Scientist: How does a binder grip a surface where small hydrophobic side chains lie among acidic ones? This site, mostly strands with adjoining loops, belongs to an EfeO-type cupredoxin-like domain-containing protein from the Bacteroidota/Chlorobiota group.

The target sequence is: MTPEDGAGHGVTMQDGVQVVEITAGASGYEPGQITLQAGVPARLIFTRTTPSACLEQVMIPDFGIEATDLPMNEPVVIEFTPTEAGTFSFICGMNMQHGTLVVQS

The starting nanobody is: QVQLQESGGGLVQPGGSLRLSCAASGFTSSIKAVGWFRQAPGKEREFVAASLWNYPFTNYADSVKGRFTISTDNAKNTVYLQMNSLNSGDTAVYYCAASTRFSGSIRREENYQYWGQGTQVTVSS

Colleague: It has to cover the nonpolar patches while leaving the charges with partners or water. The structures here are computed, and every gain or loss in binding is a prediction that no measurement has checked. Numbering runs sequentially along each chain, without an antibody scheme.

Scientist: Each step is compared with the baseline, the best design so far. What does R107N in CDR3 do?

Colleague: It is predicted to be advantageous and enters the baseline. Arg107 donates a hydrogen bond to the backbone of target Asn73 and rests against target Glu74. Asn107 keeps only the Glu74 contact, so the contacts don't explain the gain.

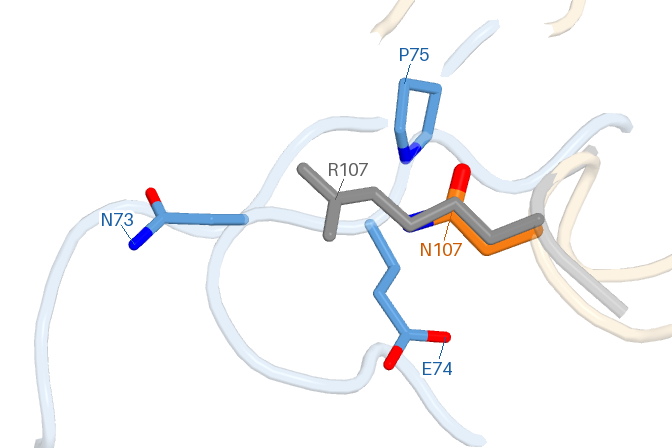
R107N near target Asn73, Glu74 and Pro75, with the old side chain gray, the new one orange and target residues blue. Each close-up shows one of several predicted models, with close polar atoms joined by dashes; a bond that most other predictions lack is treated as absent in the text.

Scientist: And S105R, in the same loop?

Colleague: That is far inferior by the score, so Ser105 stays. Serine hydrogen-bonds to target Glu74, whereas the arginine variant has no reliable docked position. A positive charge might seem to suit glutamate, but this one may need too much room.

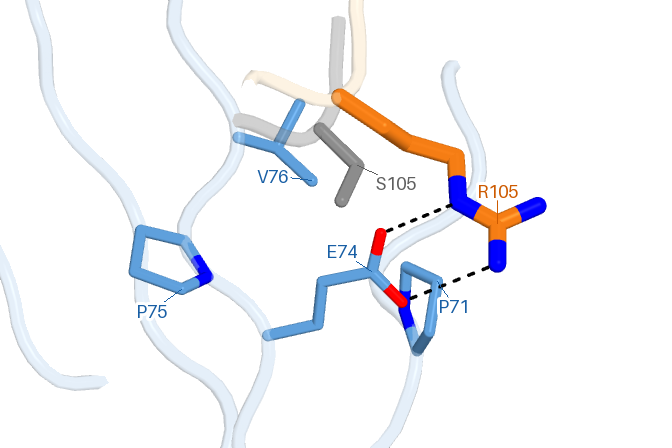
S105R beside target Pro71, Glu74, Pro75 and Val76.

Scientist: What about Y55A in CDR2?

Colleague: It is predicted to be severely damaging and is dropped. Tyr55 lies across target Thr12, Gln14, Val19, Glu21 and Ile45, and hydrogen-bonds to Glu21. Alanine can supply neither that broad surface nor the bond, and the modelled complex becomes uncertain.

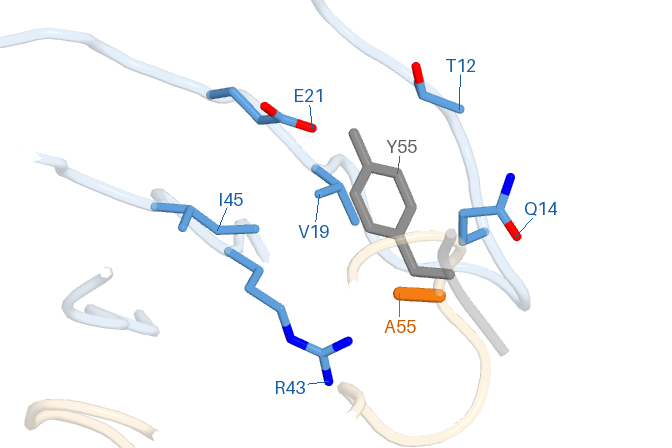
Y55A among target Thr12, Gln14, Val19, Glu21 and Ile45.

Scientist: How does N54L/N59M/G104F/S105N fare, spanning CDR2 and CDR3?

Colleague: It is far inferior by the score, and the baseline stands. Binder Asn54 originally hydrogen-bonds to target Gln14 and Asp15, and Asn59 touches target Pro75. Gly104 pairs backbones with target Val77, and Ser105 bonds to target Glu74. The variant cannot be placed with confidence, and no single mutation can take the blame.

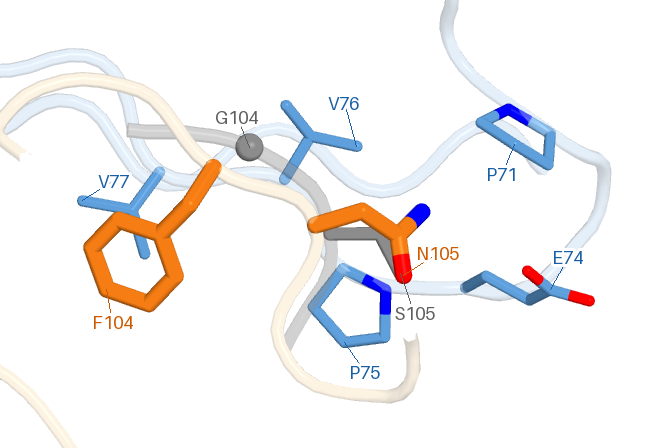
G104F/S105N near target Pro71, Glu74, Pro75, Val76 and Val77.

Scientist: What happens with Y55N?

Colleague: This is predicted to be very damaging, so tyrosine remains. No dependable binding geometry emerges. Asparagine can form hydrogen bonds, but is probably too short to reach target Glu21 while covering target Val19 as the ring does.

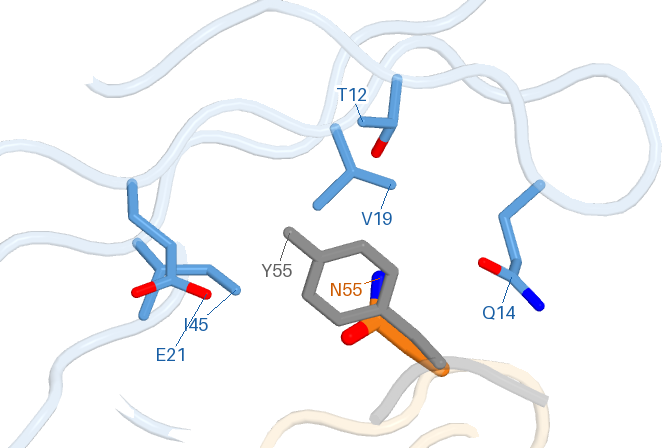
Y55N facing target Thr12, Gln14, Val19, Glu21 and Ile45.

Scientist: And R108G in CDR3?

Colleague: It is inferior by the score and is not kept. Arg108 forms a salt bridge with target Glu74, while glycine makes no lasting target contact. Losing the charge pair is the likely cost, perhaps along with added loop flexibility.

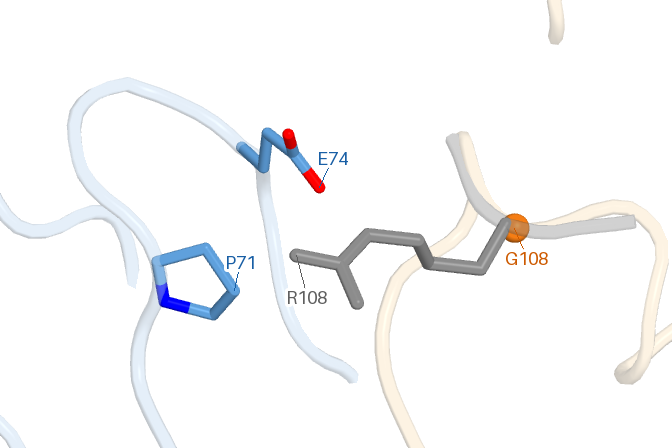
R108G near target Pro71 and Glu74.

Scientist: What does F102L do in that loop?

Colleague: It is superior by the score and joins the baseline. Phe102 leans on target Val77, and Leu102 reaches both Val77 and target Arg43. The branched side chain may fit between them more easily in this version of the binder.

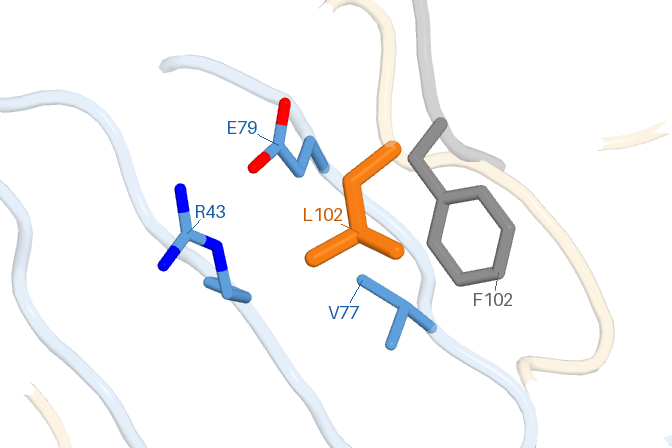
F102L beside target Arg43, Val77 and Glu79.

Scientist: How about K32A in CDR1?

Colleague: It is predicted to be tolerated, with no clear change, so the baseline keeps lysine. Lys32 forms a salt bridge with target Glu79 but sits near the positive target Arg43. Alanine only grazes Arg43. Removing an attraction and a repulsion together may roughly cancel.

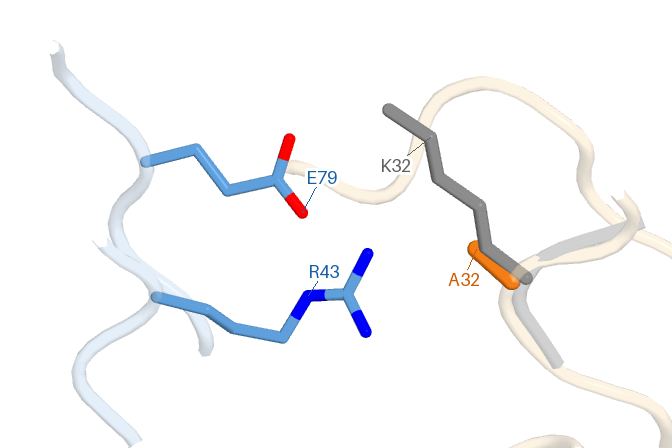
K32A near target Arg43 and Glu79.

Scientist: And S103R in CDR3?

Colleague: The design is about level by the score, and the mutation is not adopted. Serine and arginine both merely brush target Val77, so the added charge appears to find no partner.

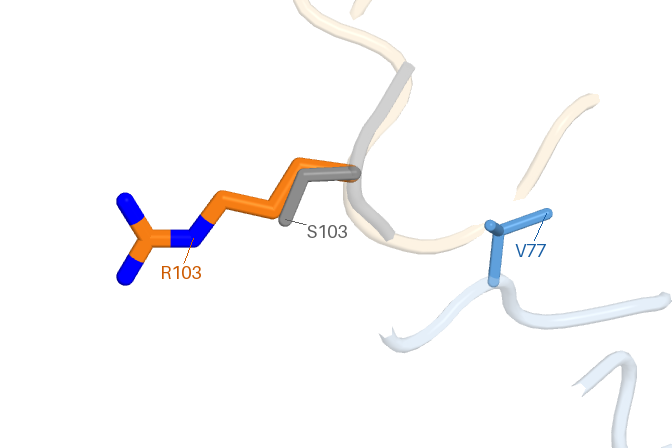
S103R next to target Val77.

Scientist: What comes of K32A/L102F/S103T/Q113D, across CDR1 and CDR3?

Colleague: The set is predicted to be advantageous and becomes the baseline. Ala32 gives up lysine's charge interactions and makes a backbone hydrogen bond to target Gln14. Phe102 keeps target Val77, loses target Arg43 and adds a backbone bond to target Glu79. Thr103 skims those same Val77 and Glu79 residues, and binder position 113 has no stable contact before or after. Elsewhere, Tyr55 slips off target Ile45. K32A alone made little difference, so the credit stays with the combination.

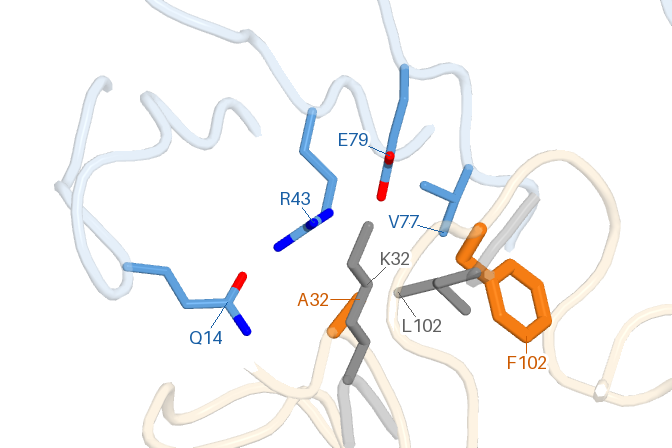
K32A/L102F with target Gln14, Arg43, Val77 and Glu79.

Scientist: What does S105K do on that baseline?

Colleague: It is predicted to be strongly damaging and is discarded. The serine that bonds to target Glu74 is gone, and no trustworthy arrangement of the complex results. As with arginine, a long cation may crowd this position.

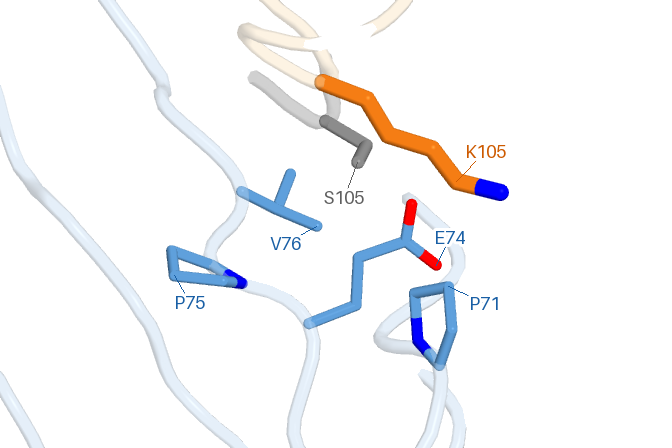
S105K beside target Pro71, Glu74, Pro75 and Val76.

Scientist: And A33V in CDR1?

Colleague: By the score it is superior, and it is carried forward. Neither alanine nor valine steadily touches the target, so contacts offer no explanation. Valine might improve packing within the nanobody and support its loops, but that is conjecture.

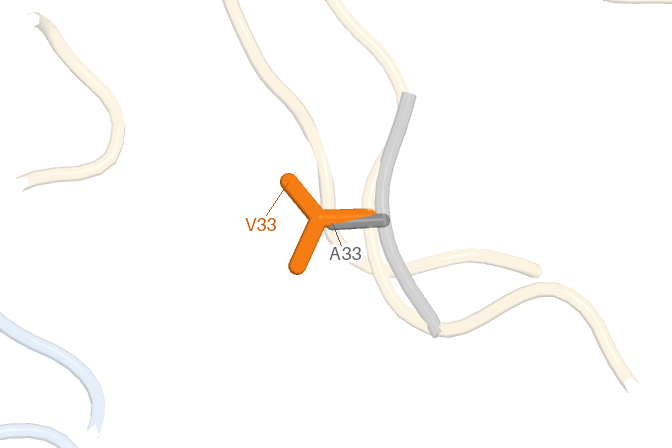
A33V, with no target residue close enough to be drawn.

Scientist: How does F57L/R101P/S105P/N107R turn out, in CDR2 and CDR3?

Colleague: It is inferior by the score, leaving the baseline unchanged. Leu57 retains target Ile45 and Pro75 but loses the ring's contact with target Glu21. Pro105 trades the hydrogen bond to target Glu74 for packing against target Pro71 and Val76. Binder positions 101 and 107 keep their contacts.

Elsewhere, Arg108 loses its salt bridge and meets target Asp69, binder Trp53 loses a backbone bond to target Gln14, and Tyr55 gains packing on target Glu21 and Ile45. The lost polar bonds may outweigh the new packing, though the mutations cannot be judged separately.

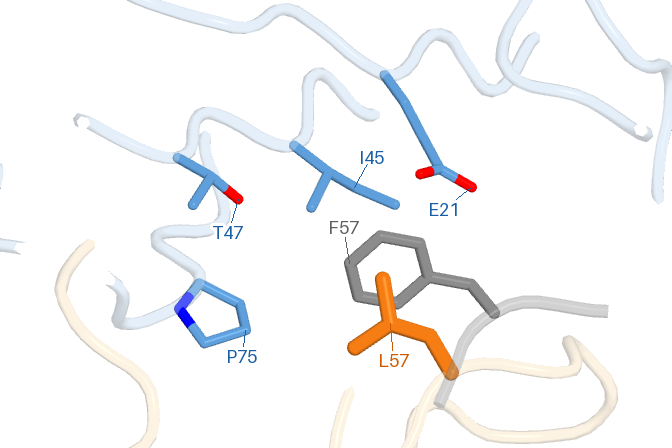
F57L near target Glu21, Ile45, Thr47 and Pro75.

Scientist: What about A32Y/Y55L/F57W/T103F, involving all three CDRs?

Colleague: That is predicted to be heavily damaging, and none of it is kept. In the baseline, Ala32 and Thr103 hardly meet the target, Tyr55 bonds to target Glu21, and Phe57 covers target Glu21, Ile45 and Pro75. The variant has no convincing placement. Losing Tyr55 is a plausible cause, but added bulk at the other positions could contribute.

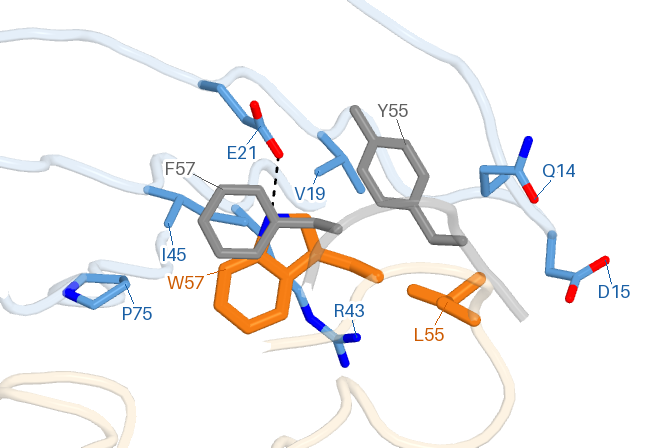
Y55L/F57W among target Gln14, Val19, Glu21, Ile45 and Pro75.

Scientist: And S105I?

Colleague: It is far inferior by the score, so serine stays. Isoleucine nestles against target Pro71, Glu74 and Val76, but cannot replace serine's hydrogen bond. Binder Leu52 gains contact with target Arg43, and Thr103 bonds to the backbone of target Glu79, while binder Trp53 and Phe102 lose their backbone bonds. Nonpolar bulk beside a carboxylate seems to shift the interface unfavorably.

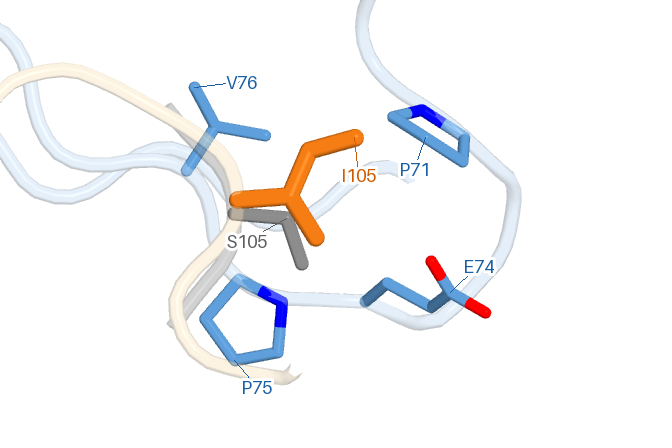
S105I against target Pro71, Glu74, Pro75 and Val76.

Scientist: What does Y55R do?

Colleague: It is predicted to be highly damaging and is set aside. Arg55 forms a salt bridge with target Glu21, hydrogen-bonds to target Thr12 and lies against target Val19 and Glu21. However, tyrosine's packing on target Gln14 disappears, as do the backbone bonds of binder Trp53 and Phe102. A charge pair apparently cannot substitute for the flat, rigid ring.

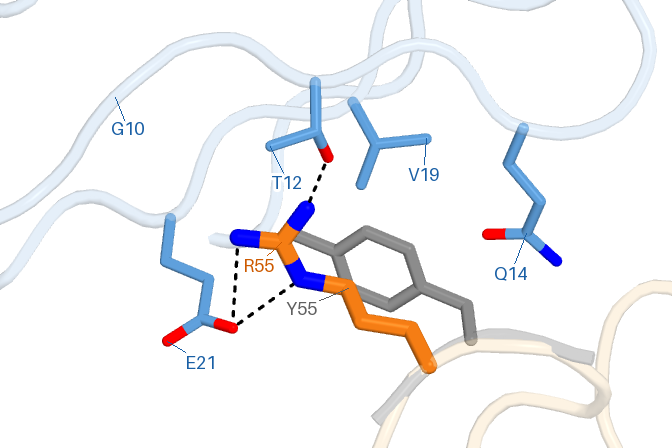
Y55R near target Thr12, Gln14, Val19 and Glu21.

Scientist: And F102L on the present baseline?

Colleague: Here it is far inferior by the score, and Phe102 remains. Leucine only brushes target Val77 and Glu79, losing the packing on the former and the backbone bond to the latter. Extra packing by binder Tyr55 and Ser105 does not compensate. The same mutation helped earlier, so its effect seems to depend on the intervening changes at binder positions 32, 33, 103 and 113.

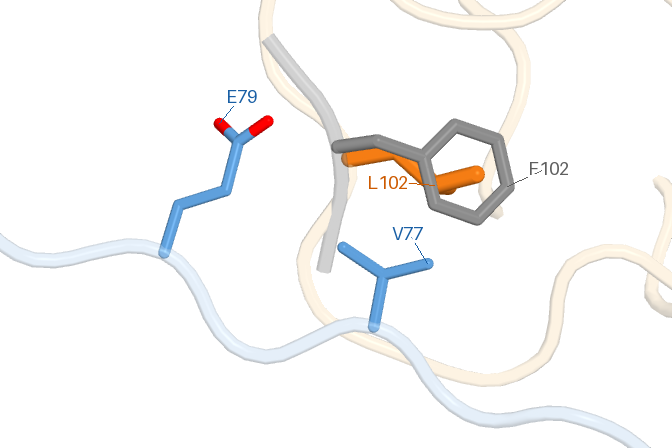
F102L beside target Val77 and Glu79.

Scientist: Which design is best overall?

Colleague: The one carrying K32A/A33V/S103T/R107N/Q113D. It is far superior to the start by the score, and its interface is predicted with confidence.

Its sequence is: QVQLQESGGGLVQPGGSLRLSCAASGFTSSIAVVGWFRQAPGKEREFVAASLWNYPFTNYADSVKGRFTISTDNAKNTVYLQMNSLNSGDTAVYYCAASTRFTGSINREENYDYWGQGTQVTVSS

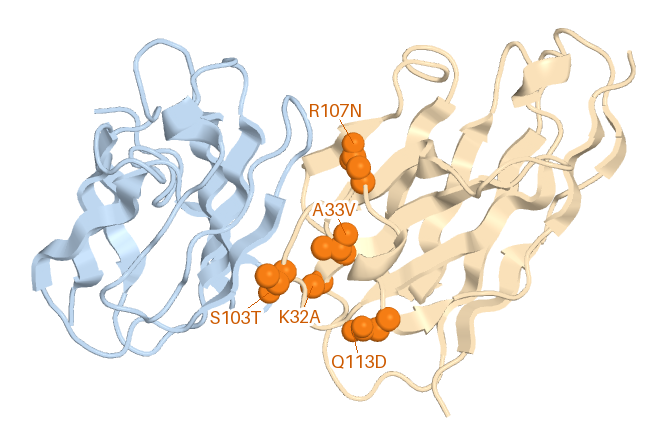
The whole final complex, with the target pale blue, the binder pale orange and side chains that differ from the start as orange spheres.

Scientist: So what does this target want from a binder?

Colleague: In CDR2, the predictions favor tyrosine at 55, covering target Thr12, Gln14 and Val19 while bonding to target Glu21. Beside it, hydrophobic Leu52 and Phe57 cover target Ile45, and Trp53 makes a backbone bond to target Gln14, though no step changes those binder residues individually.

In CDR3, Gly104 and Ile106 pair backbones with target Val77 and Pro75. Around target Glu74, the predictions favor a small hydrogen-bonding serine at binder position 105, asparagine at 107 and a salt-bridging arginine at 108. They also favor valine at 33 and, in the final setting, phenylalanine at 102 against target Val77.

They disfavor replacing Tyr55, putting long or bulky side chains at 105, and removing Arg108's side chain. They also caution against trading established hydrogen bonds for extra packing, or assuming that a mutation keeps its effect once its neighbors change.